Scientist: What surface does the binder cover on this target, the cupin domain from Panacagrimonas perspica? I have the two sequences here.
Target: MSTKPFVVGPDQRPSALSVMGAKITPLAPEAAMSDLQVTYQTGEEGVGPPPHSHNWDESFFITKGEVLFTCDGSTSKCNAGTFVHVLGGTVHAFSFGPGGGEILEITGKGSNAIRMFTDISQESARVR
Starting binder, a 63-residue minibinder: MSRKRRKIRERLRRLQPEIARVLRNYREIFRSYGFTEKDVRNLVRAMRRMFEKAERELERRLR

Computed backbone of the complex, before any changes:
Amino acid sequence: MSTKPFVVGPDQRPSALSVMGAKITPLAPEAAMSDLQVTYQTGEEGVGPPPHSHNWDESFFITKGEVLFTCDGSTSKCNAGTFVHVLGGTVHAFSFGPGGGEILEITGKGSNAIRMFTDISQESARVR
Amino acid sequence: MSRKRRKIRERLRRLQPEIARVLRNYREIFRSYGFTEKDVRNLVRAMRRMFEKAERELERRLR
């Protein structure tokens, strides 16, 4: 476990995961982080989770392209530079808009998000 | 039939059981992370659509 600050360059990131058509790259090893889980996610148009909920908060920041974000039946077009925060228990969805997009996703320590993405990616890889 | 077409046909035949198994395993994965049964159904349905799109692309190659 890390007990000191660190820097991870783009060539030093953990291996990318394939999740529901998206490429999801942890920005640091999961074990090096104590309170946060942070991933960089990219995908082509239409890629993204359907409406769902979970008990942890989720934030994401659109770094490139656009994201169609749906919450409580309302859809917003979110361009690069937009910050979105979703409280735990809220039904939400997003998908990448025309041309695809990229986001930074942040969740708290209780989410187990990176472990979940890893399990999904490993199961997907078993389709030969 | 060409060698390439025969390989695609064999791939399509094997895909259905593999996809069914993977979708069952996805249900268990999502359940283990505390998603509701409604969310599990929606998430697995989205994964199924992704595989169905890939199958249609392979079928198009046989035409």
């Amino acid at each position: 476990m890390s007990t000191k600050p660190f820097v991870v360059g783009p060539d030093q990131r953990p291996s990318a995961l394939s999740v529901m058509g998206a490429k999801i790259t942890p920005l640091a090893p999961e074990a090096a982080m104590s309170d946060l889980q942070v991933t960089y996610q990219t995908g082509e148009e239409g890629v993204g989770p359907p409406p769902h909920s979970h008990n942890w908060d989720e934030s994401f920041f659109i770094t490139k392209g656009e994201v169609l974000f749906t919450c409580d039946g309302s859809t917003s077009k979110c361009n690069a530079g937009t910050f979105v925060h979703v409280l735990g228990g809220t039904v939400h969805a997003f998908s990448f808009g025309p041309g695809g997009g990229e986001i930074l996703e942040i969740t708290g320590k209780g989410s187990n998000a990176i472990r979940m993405f890893t399990d999904i990616s490993q199961e997907s890889a078993r389709v030969r | 039939m060409s060698r390439k077409r025969r390989k695609i046909r064999e791939r399509l035949r094997r895909l259905q059981p593999e996809i069914a198994r993977v979708l069952r395993n996805y249900r268990e994965i999502f359940r283990s992370y505390g998603f509701t049964e409604k969310d599990v159904r929606n998430l697995v349905r989205a994964m199924r659509r992704m595989f169905e799109k890939a199958e249609r692309e392979l079928e198009r190659r046989l035409r």

Colleague: It covers a mixed patch: one face of the target's C-terminal helix, including M116, I120, E123 and V127, plus nearby loops with M20, P50, H52 and W56. The patch is greasy in places, with acidic D119 and E123 and basic R115 and R126 among them. The binder's helix 1 lies along the target helix, while F35 and helix 2 reach the loops. All of this, poses and rankings alike, is computed by a structure prediction model; no experiment has checked it.

Scientist: The first mutant carries E18Q and L43F. On helix 1, E18 hydrogen-bonds to the backbone of the target's R128; on helix 2, L43 sits against P50 and H52. Does binding survive the pair intact?

Colleague: Yes, and it improves, by prediction, so both substitutions enter the template. Q18 keeps the hydrogen bond to R128, and F43 holds P50 and H52 while adding M20. A larger aromatic side chain probably suits this spot, though the pair can't be separated.

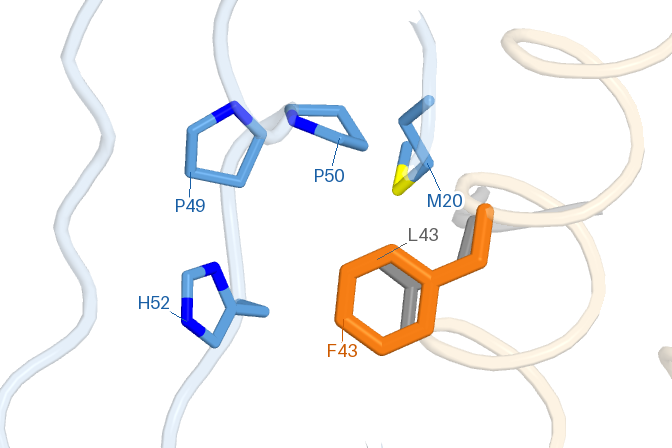
L43F on the binder, with target residues M20, P49, P50 and H52; old side chain gray, new one orange, target residues blue. Each close-up shows one of several predicted models, with close polar atoms joined by dashes; the discussion ignores those that don't recur across predictions.

Scientist: Next, N25Y, F30Y, N42S and F51L together. N25 contacts E123 and hydrogen-bonds to it, F30 touches M116 and I120, N42 meets P50, and F51 rests on V127. Does this set do anything to binding at all?

Colleague: Yes, it weakens it, and by a large margin in the predictions. The template stays as it was. Y25 still touches E123 but without the hydrogen bond, Y30 and S42 keep their neighbors, and L51 has no steady contact. Losing the aromatic ring over V127 may contribute, but four changes arrive at once.

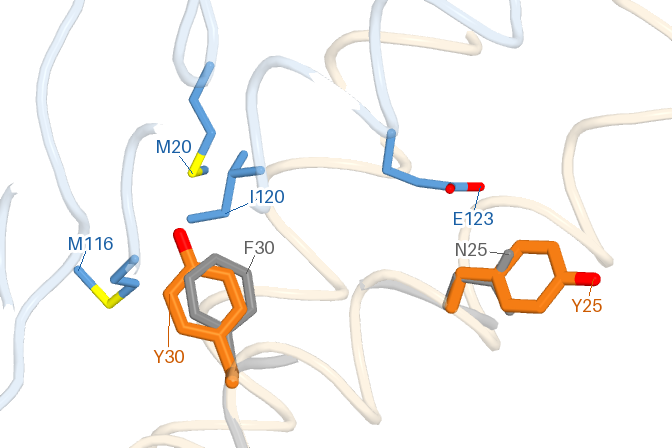
F30Y and N25Y on the binder, with target residues M20, M116, I120 and E123.

Scientist: Now A20P, N25R, A46V and M50I. A20 touches nothing on the target, N25 is at E123, A46 meets P50, and M50 meets M20. Tell me what they do to affinity for the target.

Colleague: The predictions say they raise it, and all four are carried forward. R25 forms a salt bridge with E123, V46 reaches M20 as well as P50, I50 stays on M20, and P20 still touches nothing. Opposite charges at R25 and E123 are a plausible part of the gain, but no single substitution can claim it.

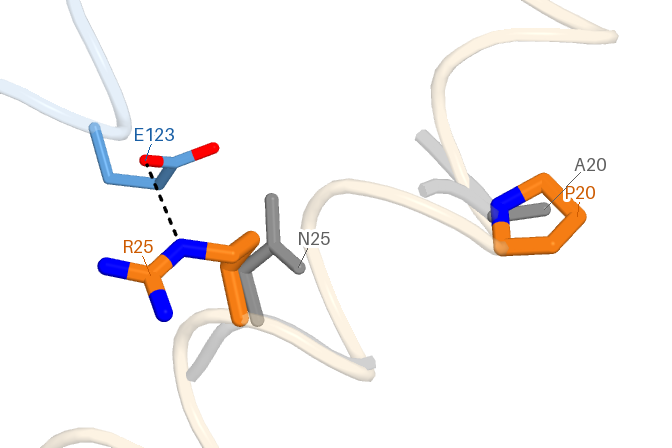
N25R and A20P on the binder, with target residue E123.

Scientist: Suppose someone swapped in Q18N, F30Y, D39S and F43N. Q18 touches V127 and hydrogen-bonds to the backbone of R128; F30 covers M116 and I120; D39 contacts H52 and hydrogen-bonds to the backbone of S53; F43 spans M20, P50 and H52. Would that be an upgrade for binding?

Colleague: No, a predicted downgrade, so the template is unchanged. N18 loses the R128 hydrogen bond and N43 loses H52, while Y30 and S39 keep their contacts. Asparagine is smaller and more polar than phenylalanine, which probably hurts at position 43, though the blame is shared among four.

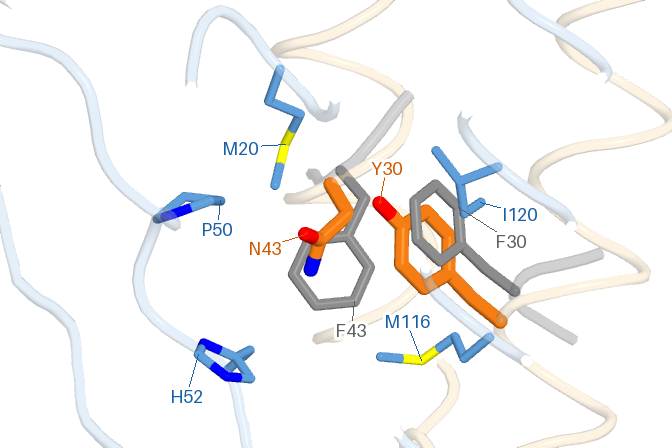
F30Y and F43N on the binder, with target residues M20, P50, H52, M116 and I120.

Scientist: The next mutant has R25H, Y26F, Y33K and N42S. R25 pairs with E123. Y26 touches I120 and E123 and hydrogen-bonds to S124. Y33 sits among N112, R115 and M116 with a hydrogen bond to D119, and N42 meets P50. Would you keep this variant or drop it?

Colleague: Drop it; predicted binding suffers badly. The model doesn't settle on a trustworthy pose, so there are no new contacts to read. One likely problem is K33, which would put a positive charge near R115 and give up the aromatic ring, but the other three changes could matter too.

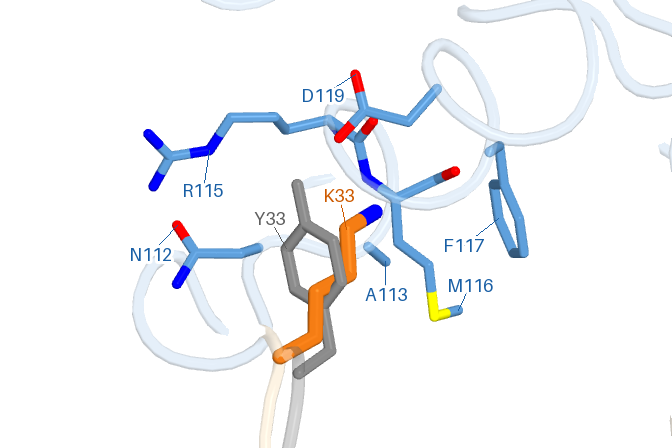
Y33K laid onto the earlier design's pose, with target residues N112, A113, R115, M116, F117 and D119.

Scientist: A single substitution this time: F30R. In the template, F30 lies against M116 and I120. Any binding benefit from F30R?

Colleague: None. It's a predicted liability, and here the substitution stands alone. R30 keeps M116 but loses I120, and F43 shifts onto I120, giving up P50 and H52. A charged side chain is probably a poor replacement for phenylalanine beside nonpolar I120. The template stays.

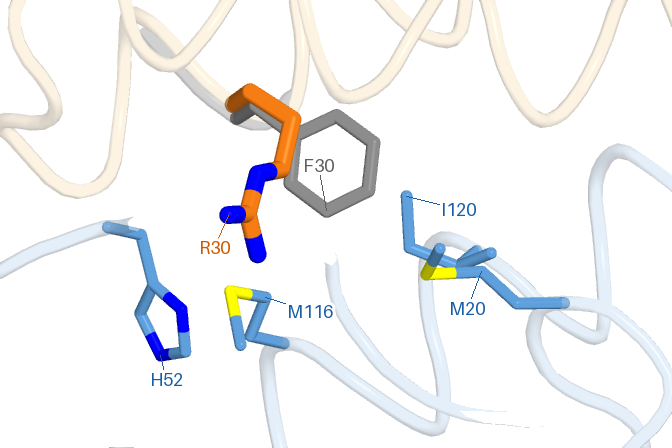
F30R on the binder, with target residues M20, H52, M116 and I120.

Scientist: Does binding survive L15A and V22A intact? L15 only grazes V127, while V22 touches both E123 and V127.

Colleague: Yes, intact, as far as the predictions can tell, but with no gain, so the template doesn't change. A15 and A22 both make only slight contact with the helix. The contacts don't explain why trimming V22 costs so little.

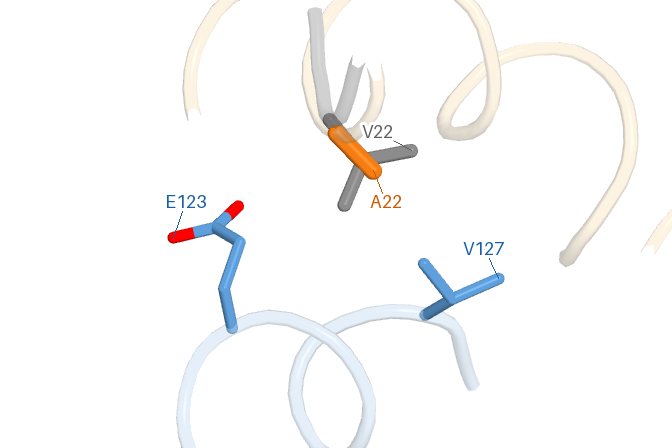
V22A on the binder, with target residues E123 and V127.

Scientist: R25E comes with I29L. R25 has its salt bridge with E123, and I29 touches D119, I120 and E123. Does this pair do anything to binding at all?

Colleague: Yes, it is predicted to weaken it, and the template is kept. E25 now faces E123 with the same charge, and L29 keeps D119 and I120 but loses E123. Repulsion between the two acids is the likeliest reason, though I29L isn't cleared.

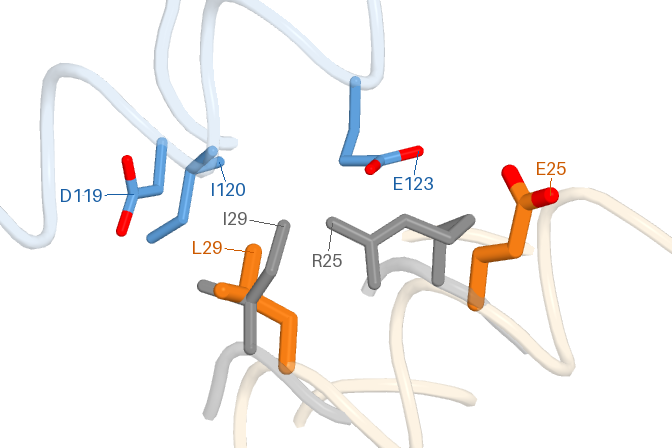
I29L and R25E on the binder, with target residues D119, I120 and E123.

Scientist: Tell me what Y26L, on its own, does to affinity for the target. Y26 touches I120 and E123 and hydrogen-bonds to S124.

Colleague: The prediction is that it raises it, so L26 joins the template. It stays against I120 and E123 but gives up the hydrogen bond to S124. Nearby, L15 now rests on V127 and V22 reaches R126, while Q18 loses its contacts. Leucine's nonpolar side chain may suit I120, but the contact changes alone don't account for the gain.

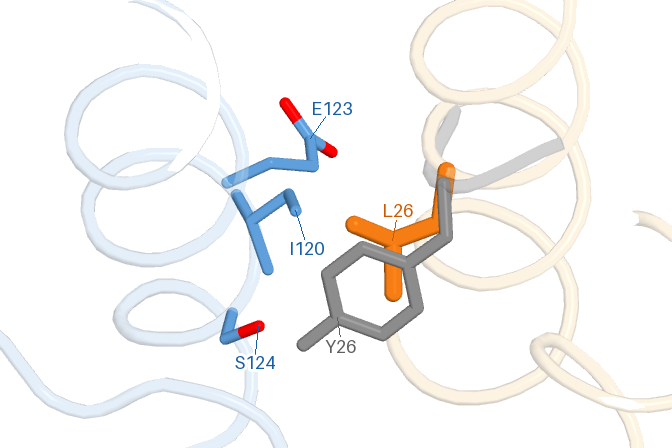
Y26L on the binder, with target residues I120, E123 and S124.

Scientist: On that new template, suppose someone swapped in L15I and F30Y. L15 rests on V127, F30 on I120. Would that be an upgrade for binding?

Colleague: No, more of a wash in the predictions, and the template stands. I15 keeps V127, and Y30 keeps I120 and adds M20. Both replacements are close in size to the originals, which probably explains the small effect.

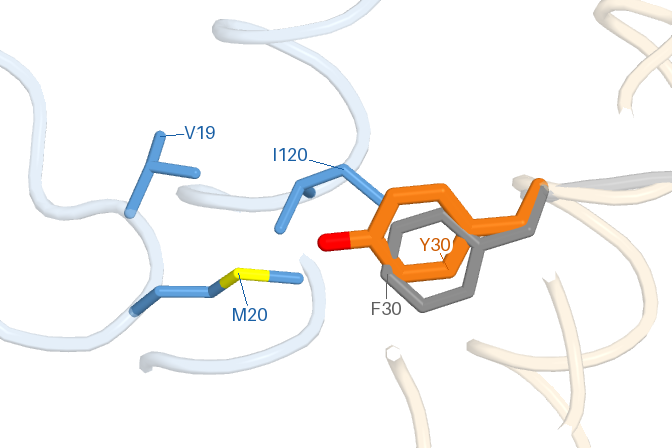
F30Y on the binder, with target residues V19, M20 and I120.

Scientist: K4R and M47H next. K4 has no steady contact, and M47 touches M20. Keep the variant or drop it?

Colleague: Either way; predicted binding doesn't shift, so the template remains. H47 still touches M20, and R4 has the same charge as K4 and still meets nothing.

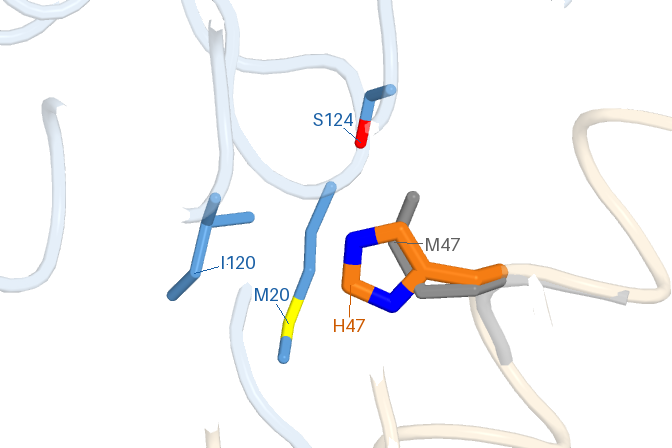
M47H on the binder, with target residues M20, I120 and S124.

Scientist: Any binding benefit from R41Q? R41 is on helix 2 and has no steady contact with the target.

Colleague: No benefit, no harm, according to the model, and the template is untouched. Q41 has no target contact either, so there was probably little to gain or lose.

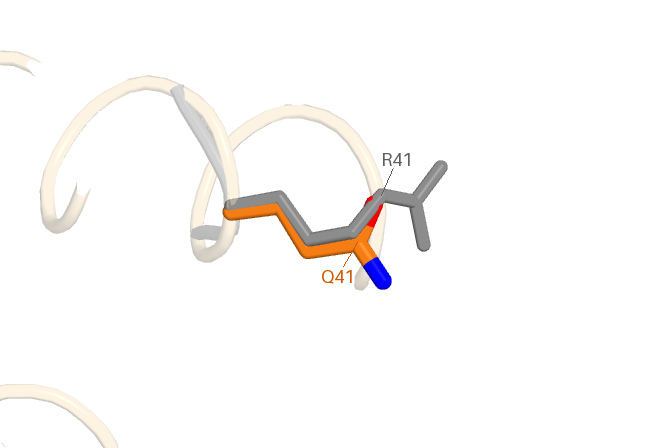
R41Q on the binder; no target residue is close enough to be drawn.

Scientist: Here F30Y returns, now with Q16R. F30 is on I120, and Q16 touches nothing. Does binding survive intact?

Colleague: Yes, intact by prediction, but no better, so the template holds. Y30 again keeps I120 and adds M20, R16 stays free of the target, and F35 picks up W56. Keeping an aromatic ring at position 30 is probably what makes the swap tolerable.

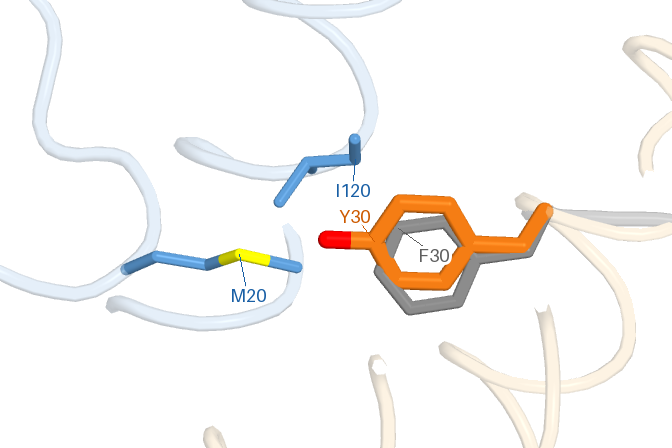
F30Y on the binder, with target residues M20 and I120.

Scientist: Y33R, D39V, F43G and F51K come together. Y33 sits among N112, R115, M116 and D119, with a hydrogen bond to D119. D39 holds H52 and the backbone of S53, F43 spans M20, P50 and H52, and F51 touches S124 and V127. Does this do anything to binding at all?

Colleague: Yes, it weakens it, and the predicted drop is large. The template stays. No reliable pose emerges, so the new contacts are unknown. Three aromatic side chains disappear at once, which is probably damaging, but the shares can't be divided.

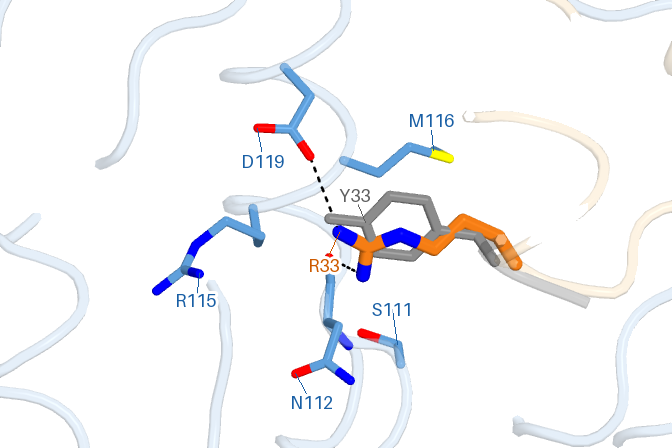
Y33R on the binder, with target residues S111, N112, R115, M116 and D119.

Scientist: Tell me what R11Q, R25H, I29M and Y33W do to affinity for the target. R11 touches R128, R25 pairs with E123 but lies close to R126, I29 contacts D119 and E123, and Y33 is placed as before.

Colleague: They lower it, by a lot, in the predictions, and the template is kept. Again there is no pose to trust. Histidine usually carries less positive charge than arginine, so a weaker pairing with E123 is one possible cause among four.

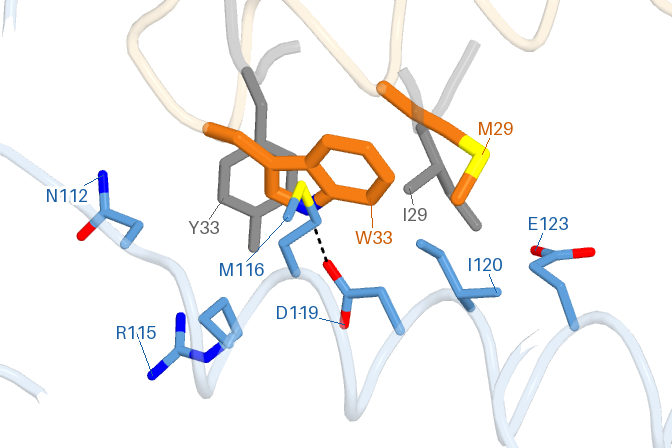
Y33W and I29M on the binder, with target residues N112, R115, M116, D119, I120 and E123.

Scientist: Suppose someone swapped in Y33W with D39E instead. Y33 has its hydrogen bond to D119, and D39 has its own to the backbone of S53. Would that be an upgrade for binding?

Colleague: No, more of a wash, by prediction, and the template doesn't move. W33 keeps N112, R115, M116 and the D119 hydrogen bond; E39 keeps H52 and S53. The aromatic ring and the acid are both preserved, which probably explains the tolerance.

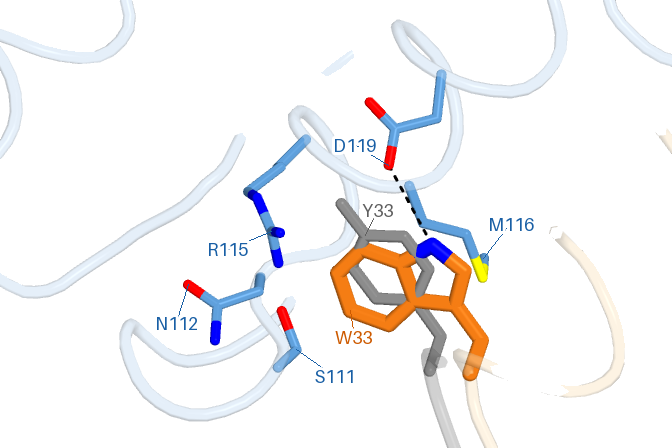
Y33W on the binder, with target residues S111, N112, R115, M116 and D119.

Scientist: And V22M with V46L? V22 touches E123, R126 and V127, while V46 touches M20 and P50. Keep the variant or drop it?

Colleague: Drop it; predicted binding suffers. M22 loses R126 and L46 loses P50. Those lost contacts may be the reason, but the two substitutions can't be told apart.

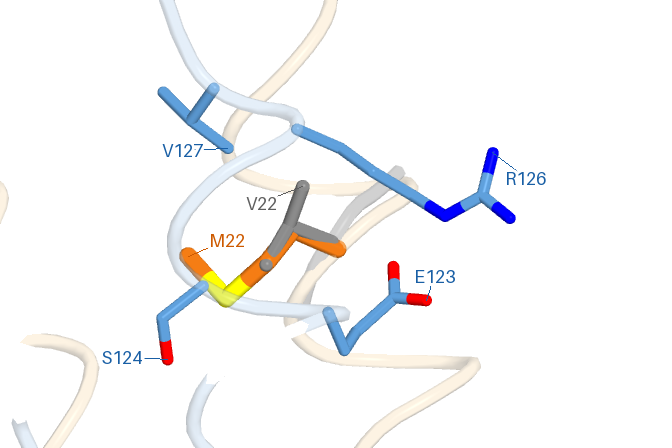
V22M on the binder, with target residues E123, S124, R126 and V127.

Scientist: So which design is the overall best?

Colleague: The template as it stood after Y26L, carrying E18Q, A20P, N25R, Y26L, L43F, A46V and M50I. It is predicted to be far better than the start.
Final design: MSRKRRKIRERLRRLQPQIPRVLRRLREIFRSYGFTEKDVRNFVRVMRRIFEKAERELERRLR

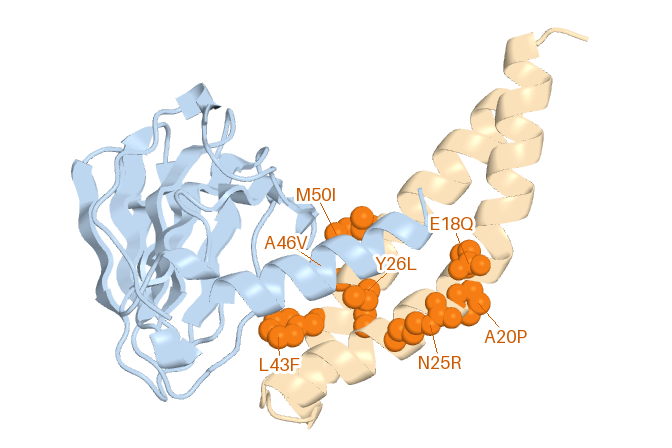
The whole final complex, target pale blue and binder pale orange, with the side chains that differ from the start as orange spheres.

Scientist: What does this target want from a binder, then?

Colleague: Along the target's helix, the predictions favor arginine at position 25, opposite E123; glutamate, histidine and tyrosine there all appear in losing mutants, though always with company. Position 26 favors leucine over tyrosine, a result that stands alone. Position 30 wants an aromatic: tyrosine is tolerated in the latest template, while arginine alone hurts. Position 33 also favors an aromatic that can hydrogen-bond to D119, with tryptophan tolerated beside D39E, and lysine and arginine found only in failing groups.

Toward the loops, phenylalanine at 43 looks best against M20, P50 and H52; asparagine and glycine there came in losing sets. Position 39 favors an acid, and valine at 46 and isoleucine at 50 belong to an improving group. F51 is worth keeping, since both mutants that replace it fall far behind, though neither isolates it. Positions 4, 16 and 41 touch nothing and look free to vary. Above all, avoid putting an acid opposite E123 or a charge beside I120, and be wary of stripping out several aromatics at once.